Mutating a minibinder against an Aeromonas DUF2726 protein

The target, an Aeromonas DUF2726 domain-containing protein, possibly just one domain of it: MVFGMKNNNKKSAYISSVPLNPLEMVFLNWIFESVPGRVVFPKIKLTDFVKQNQAAGGIVGPARAKLNSFLFLEECCVDFLICDSSFNPICAIDLVGNKDGRSKTHERRKARALIEAGIRHAIIDPRGNPEEKKGLIRNFSK

The starting binder, 63 residues long: PSEATREKVKALLEEYKEDLELAKKLYAENPDIYNPKNALYLPGMTVESIEKDIKEAEEFLKQ

The two are predicted to dock like this:
């Protein structure tokens, strides 16, 4: 016991970690390479950049009014948001394989909210030919 | 089927009809979203997938 005098300076309760998985990091680098003048936000909540249009209830049908109310759930997010230099959203990207088992209806509601807000929505498989994926990024970010 | 279930399916049917209009617009703006060889594939947002869900909902409501 007395001879167990060991200074242990590993006392941190917290450590840093990389905030993206490997495929997300690769894809983010492709965004930087493809559209270097754009602003990009990884892993951003839909409610951070899409708002319910309070006047739309009289302009759109009942199903759309219900959809808009449902889609402001805090857990709905996109893998990447690409904006212009004034931070106006242009395109949202979700990667194939990052889905958490969500229903087809949930994915349709997300896509609809983005498109009604004037934001392109792409679901891109990051596997395969990188030059094809970079081409898709450029095409949807225009 | 219960009355509550029928109302839920009617609401889904209306939502699917609006989704169909959106899917047709997406295809018109970018036909490559339905080309699995050369473009982004958007499962669930294809006209065919939505038409299938519409037919299923309509058949359910005929019961």
């Amino acid at each position: 016991m007395v001879f167990g005098m060991k200074n242990n300076n590993k006392k941190s309760a917290y450590i840093s970690s990389v905030p993206l998985n490997p495929l997300e990091m690769v894809f983010l680098n492709w965004i930087f390479e493809s559209v270097p003048g754009r602003v990009v936000f990884p892993k951003i909540k839909l409610t951070d950049f899409v708002k319910q249009n309070q006047a739309a209830g009289g302009i759109v049908g009942p199903a759309r009014a219900k959809l808009n109310s449902f889609l402001f759930l805090e857990e709905c997010c996109v893998d990447f948001l690409i904006c212009d230099s004034s931070f106006n959203p242009i395109c949202a990207i979700d990667l194939v394989g990052n889905k958490d088992g969500r229903s087809k209806t949930h994915e349709r509601r997300k896509a609809r909210a983005l498109i009604e807000a004037g934001i392109r929505h792409a679901i891109i498989d990051p596997r395969g030919n990188p030059e094809e994926k970079k081409g898709l990024i450029r095409n949807f970010s225009k | 089927p219960s009355e509550a279930t029928r109302e839920k399916v009617k609401a889904l049917l209306e939502e699917y009809k609006e989704d169909l209009e959106l899917a047709k617009k997406l295809y018109a703006e970018n036909p490559d979203i339905y080309n699995p060889k050369n473009a982004l594939y958007l499962p669930g947002m294809t006209v065919e997938s939505i038409e299938k869900d519409i037919k299923e909902a309509e058949e359910f409501l005929k019961q």

The site centres on a target helix bearing positively charged Lys104, Arg108, Arg109 and Arg112, followed by hydrophobic Ile115. The binder meets it with two helices and the loop between them. All structures and binding effects here are predictions from modelled interfaces, not measurements. Each candidate adds mutations to the running best, initially the starting binder.

Checked in silico, p.Tyr16His + p.Leu26Phe looks like a downgrade. In the binder's first helix, Tyr16 grazes target Thr105 and Arg108, while Leu26 rests against target Ile115. The variant cannot be placed reliably, so its contacts are unknown and neither mutation can be singled out.

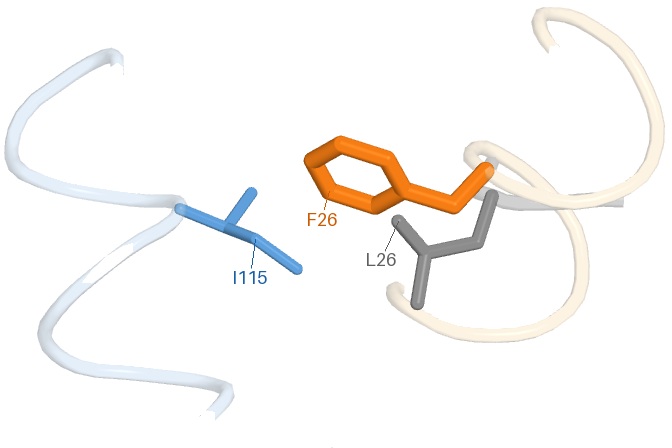
The p.Leu26Phe mutation beside target Ile115, overlaid on the earlier pose, with the old side chain gray, the new one orange and target residues blue. These views use one predicted model apiece and draw its polar contacts as dashes; a bond that most other predictions lack is treated as absent in the text.

For p.Asp53Asn, predicted binding worsens. Asp53, in the binder's second helix, forms salt bridges with target Lys104 and Arg108. Asparagine is similar in size but neutral, and no dependable complex emerges, suggesting that the negative charge matters.

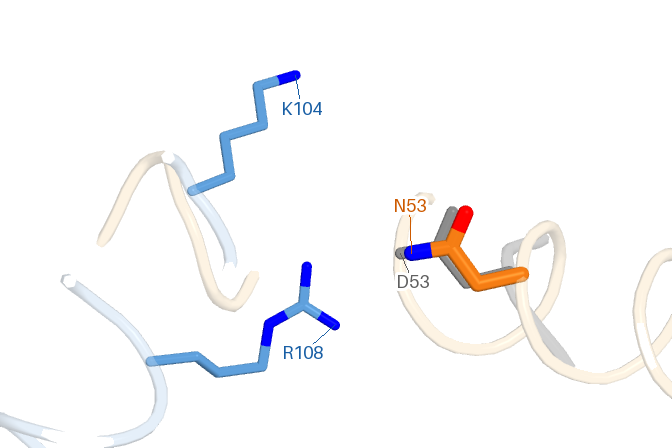
The p.Asp53Asn mutation with target Lys104 and Arg108.

One would expect p.Ala11Ser + p.Glu15Met to bind more weakly than the running best. In the first helix, binder Ala11 only brushes target Lys66, whereas Glu15 pairs with target Arg109. Methionine cannot make that salt bridge, a plausible cause, though both residues change together and the variant's placement is uncertain.

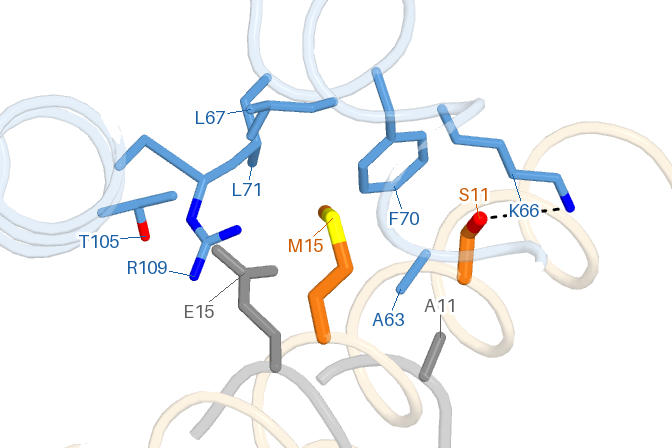
The p.Glu15Met and p.Ala11Ser mutations with target residues including Lys66 and Arg109.

In silico, p.Glu14Ile should leave affinity about the same. Neither side chain at this first-helix position keeps hold of the target, which probably explains the tolerance. The mutation is not kept.

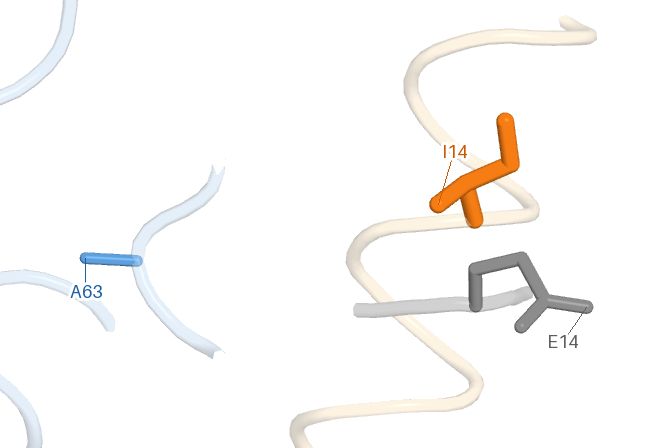
The p.Glu14Ile mutation near target Ala63.

The mutation p.Glu15Asp is predicted to reduce affinity. Aspartate keeps the charge that pairs with target Arg109 but is one methylene shorter, and the binder no longer docks convincingly. Together with the methionine variant, this suggests that position 15 needs both charge and reach.

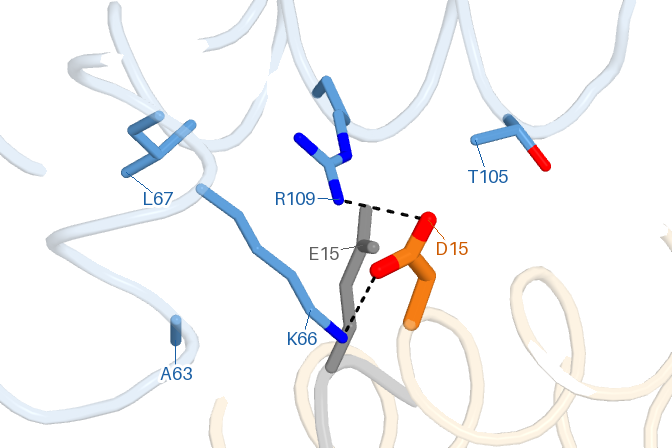
The p.Glu15Asp mutation with target residues including Thr105 and Arg109.

With p.Tyr16Gln + p.Glu18Arg + p.Leu26Phe + p.Asn30Arg, predicted binding goes down. Binder Glu18 lies against target Ala63 and shares a backbone hydrogen bond with target Arg112, while binder loop residue Asn30 has no lasting contact. Added arginines may be repelled by this positive surface, but positions 16 and 26 change too, and there is no trustworthy complex to inspect.

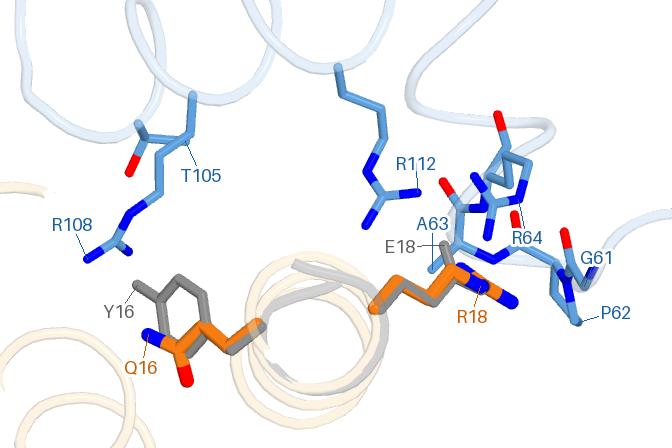
The p.Glu18Arg and p.Tyr16Gln mutations, overlaid on the earlier pose, with target residues including Ala63, Arg108 and Arg112.

Checked computationally, p.Leu22Ile + p.Asp53Glu appears a step backward. Leu22, in the binder's first helix, sits against target Arg112 and Ile115. Isoleucine branches closer to the backbone, and glutamate lengthens the acid facing target Lys104 and Arg108. Either could disturb the fit, but the variant's position is unresolved.

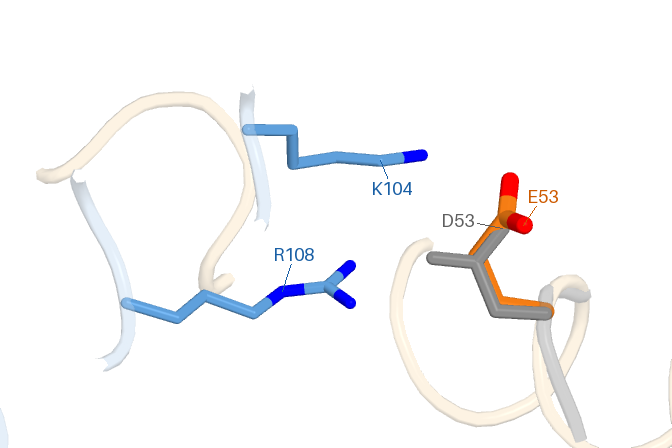
The p.Asp53Glu mutation, overlaid on the earlier pose, with target Lys104 and Arg108.

For p.Leu12Trp + p.Asp19Trp + p.Leu26Phe + p.Gly44Tyr, modelled binding worsens. Binder Leu12 has no regular partner, but Asp19 forms a salt bridge with target Arg112, and Gly44, in the binder's loop, has a backbone hydrogen bond to target Arg108. Losing the acid or adding so much aromatic bulk could be responsible; without a credible docking, the causes stay entangled.

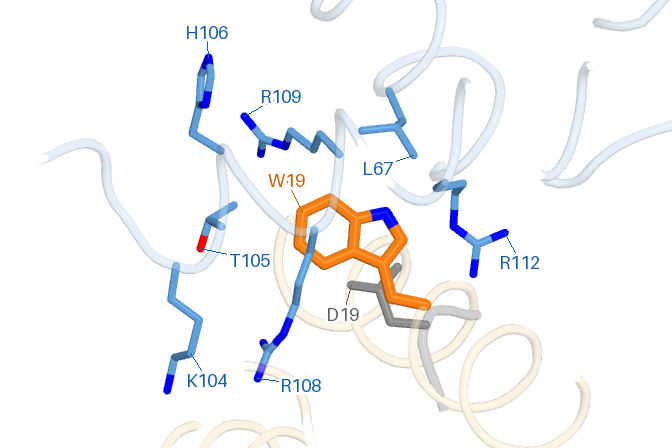
The p.Asp19Trp mutation, overlaid on the earlier pose, with target residues including Arg108, Arg109 and Arg112.

One would expect p.Met45Phe to bind more tightly. In the binder's loop, methionine touches target Arg108, while phenylalanine also reaches target Arg112 and Ile115. A flat ring suits both the hydrocarbon stems of arginines and a hydrophobic neighbour, so broader packing is the likely gain. This becomes the running best.

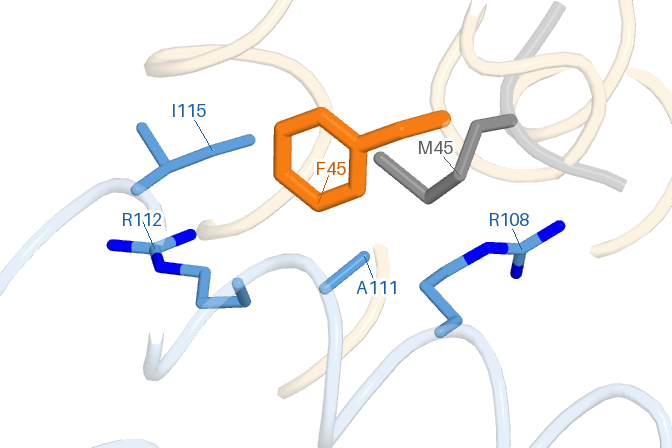
The p.Met45Phe mutation with target Arg108, Ala111, Arg112 and Ile115.

In silico, p.Ile33Leu + p.Gly44Tyr should raise affinity. In the binder's loop, Leu33 meets target Phe140, where isoleucine had no stable contact, although binder Ala39 lets go of that ring. Tyr44 retains the backbone bond to target Arg108 and leans on target Lys104 and Glu107. Either mutation could be helping, and both carry forward.

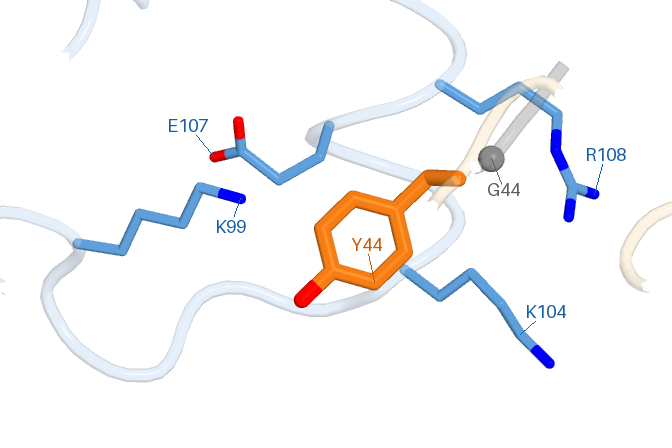
The p.Gly44Tyr mutation with target Lys99, Lys104, Glu107 and Arg108.

The combination p.Ala28Lys + p.Leu40Pro + p.Leu42Gly + p.Tyr44Gly is predicted to enhance affinity. Position 28, in the first helix, stays uninvolved, and the loop gives up packing: position 40 with target Leu136 and Phe140, 42 with target His121, and 44 with target Lys104 and Glu107. Gly44 keeps its backbone bond.

The binder shifts, bringing its Leu22 and Leu26 against target Glu116 and its Tyr27 against target Ile115, while its Glu15, Glu18 and Asp19 shed some contacts. Proline and glycine may reshape the loop for a better overall fit, though no mutation is isolated. All are kept.

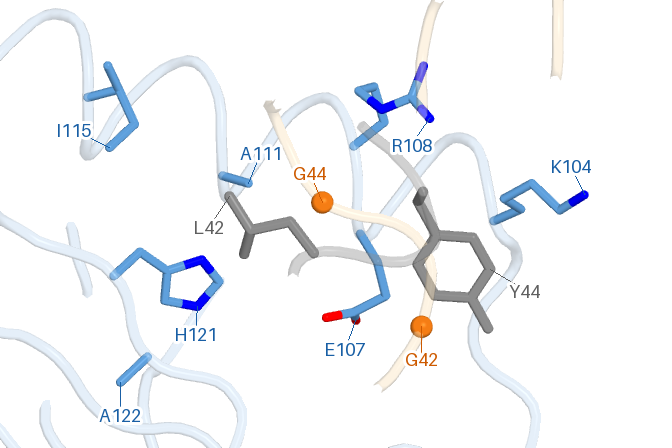
The p.Tyr44Gly and p.Leu42Gly mutations with target residues including Lys104, Glu107, Arg108 and His121.

With p.Asn38Tyr, predicted binding is roughly flat. This loop position trades hydrogen bonds to the backbone of target His121 and Ile123 for packing with target Leu136 and Phe140. Elsewhere, binder Tyr16 bonds to target Thr105 and binder Leu33 touches target Phe140, but the recently gained first-helix contacts disappear. Gains and losses may cancel, and the running best stands.

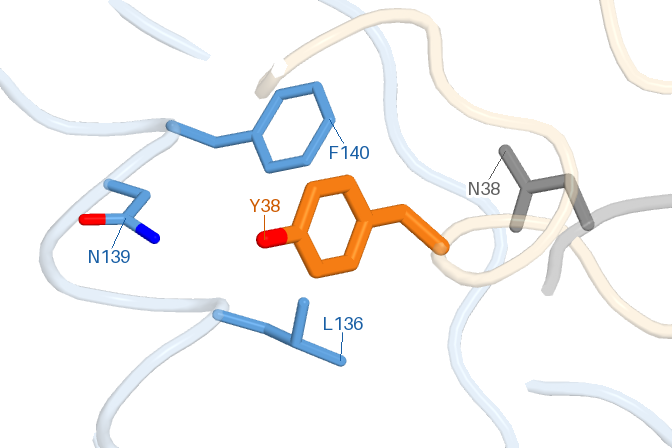
The p.Asn38Tyr mutation with target Leu136, Asn139 and Phe140, the old binder overlaid on the new pose.

Checked in silico, p.Leu22Tyr + p.Asn35Ile + p.Lys37Met + p.Gly44Ala looks like a downgrade. Binder Tyr22 still meets target Arg112 and Glu116, and Ala44 preserves the backbone bond. In the loop, Ile35 adds target Ala122 to its contact with target Phe140, and Met37 settles against target Leu136 and Phe140, where lysine only skimmed Leu136. These contacts do not explain the decline, and the candidate is dropped.

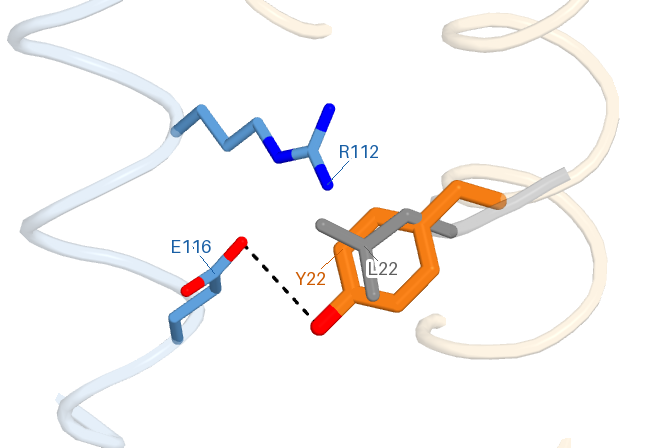
The p.Leu22Tyr mutation with target Arg112 and Glu116.

For p.Tyr41Glu + p.Pro43Lys, computed binding improves. Binder loop position 41 releases target Val96, Ile123 and Asp125, while position 43 leaves target Lys104 to take over Val96 and Ile123, presumably using lysine's hydrocarbon stem. The binder moves again: its Glu18 regains the bond to target Arg112, Leu22 meets target Ile115 and Leu33 meets target Asn139, while the Glu116 and Tyr27 contacts lapse. The pair is kept, with the credit undivided.

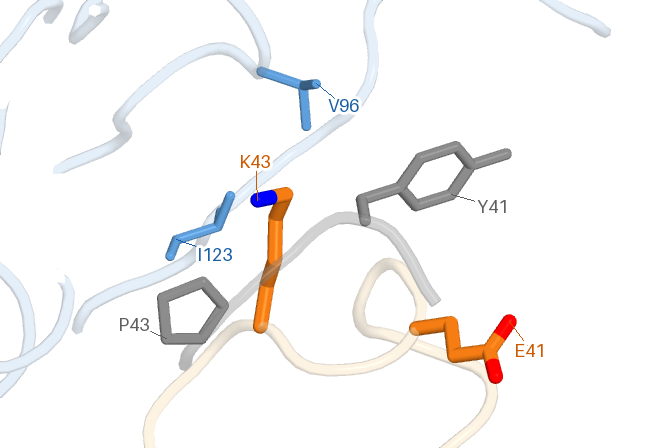
The p.Tyr41Glu and p.Pro43Lys mutations with target Val96 and Ile123, the old binder overlaid on the new pose.

One would expect p.Asn38Gln to bind more tightly than the running best. Binder Asn38 by now rests on target Leu136; glutamine instead lies against target Phe140, and its backbone hydrogen-bonds to that of target Ile123. The longer side chain may let the loop sit better along this strand. The preceding gains and losses at binder Glu18, Leu22, Leu26, Tyr27 and Leu33 reverse, and the mutation carries forward.

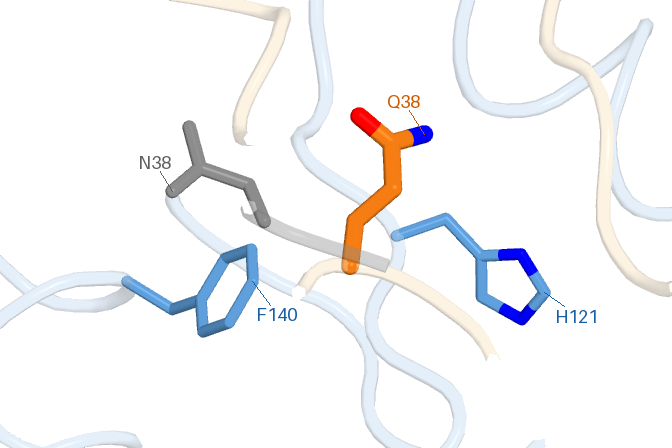
The p.Asn38Gln mutation with target His121 and Phe140, the old binder overlaid on the new pose.

In silico, p.Tyr27Phe should lower affinity sharply. Tyr27, in the binder's first helix, contacts target Ile115, whereas phenylalanine has no persistent partner. Only a hydroxyl is removed, and it may help position the ring or the fold, but the contacts do not account for so large a drop.

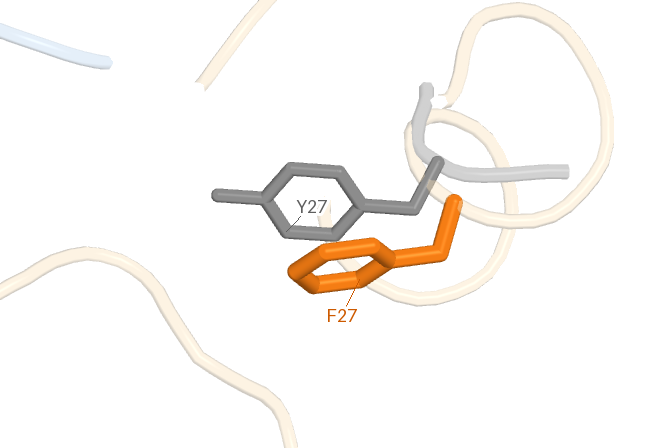
The p.Tyr27Phe mutation, the old binder overlaid on the new pose, with no target residue close enough to draw.

The combination p.Glu14Lys + p.Glu15Arg + p.Glu18Asp + p.Ile50Ser is predicted to reduce affinity greatly. Binder Glu14 remains uninvolved, but Glu15 now pairs with target Arg64 and Arg109, Glu18 bonds to the backbone of target Ala63, and second-helix Ile50 lies along target Arg108. The variant finds no reliable placement. Charge reversal at 15 is a natural suspect, though shortening 18, shrinking 50 or adding charge at 14 could contribute.

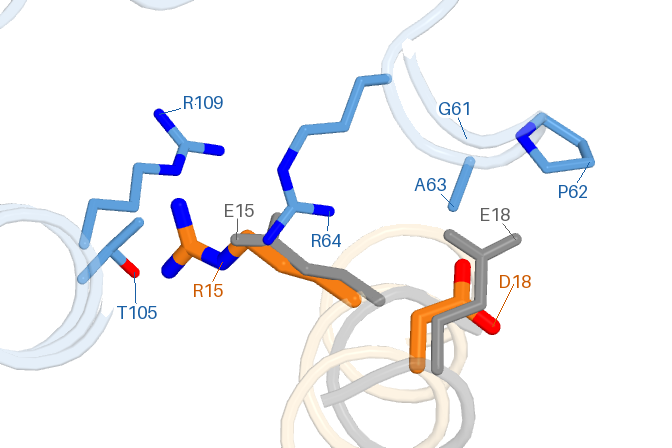
The p.Glu15Arg and p.Glu18Asp mutations, overlaid on the earlier pose, with target residues including Ala63, Arg64 and Arg109.

The overall best carries p.Ala28Lys + p.Ile33Leu + p.Asn38Gln + p.Leu40Pro + p.Tyr41Glu + p.Leu42Gly + p.Pro43Lys + p.Met45Phe. It is predicted to bind far better than the starting binder, through a confidently modelled interface.

Its sequence: PSEATREKVKALLEEYKEDLELAKKLYKENPDLYNPKQAPEGKGFTVESIEKDIKEAEEFLKQ

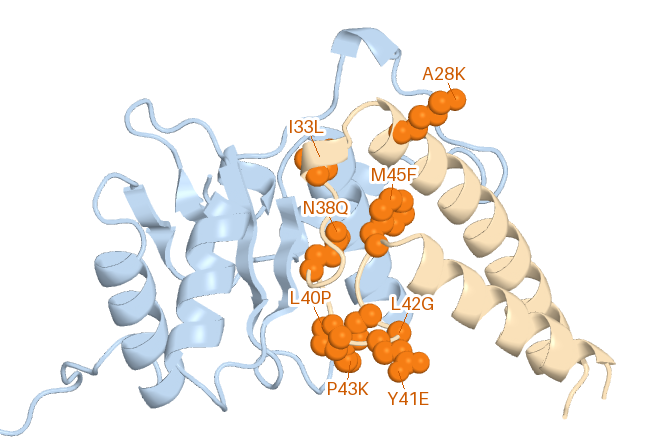
The final complex, with the target pale blue, the binder pale orange and side chains that differ from the start as orange spheres.

The predictions favor acids facing this target's positive residues: binder Glu15 opposite Arg64 and Arg109, Asp19 opposite Arg64 and Arg112, and Asp53 opposite Lys104 and Arg108. Single mutations support glutamate's reach at 15 and the charge at 53; Asp19 is never tested alone. They also favor an aromatic ring at binder position 45, spanning target Arg108, Ala111, Arg112 and Ile115, and specifically tyrosine at 27. Binder Leu22, Leu26 and Ile50 complete the packing on this helix, though their replacements occur only in combinations.

In the binder's loop, the models favor Gln38 beside target Ile123 and Phe140, in a design where Leu33 lies along target Gly118 to Arg120 and Gly44 bonds through its backbone to target Arg108. They argue against shortening Glu15, neutralizing Asp53 or removing the hydroxyl of Tyr27, and, less directly, against adding positive charge or bulk along the first helix's contact face. Extra hydrophobic contact in the loop does not by itself guarantee better predicted binding.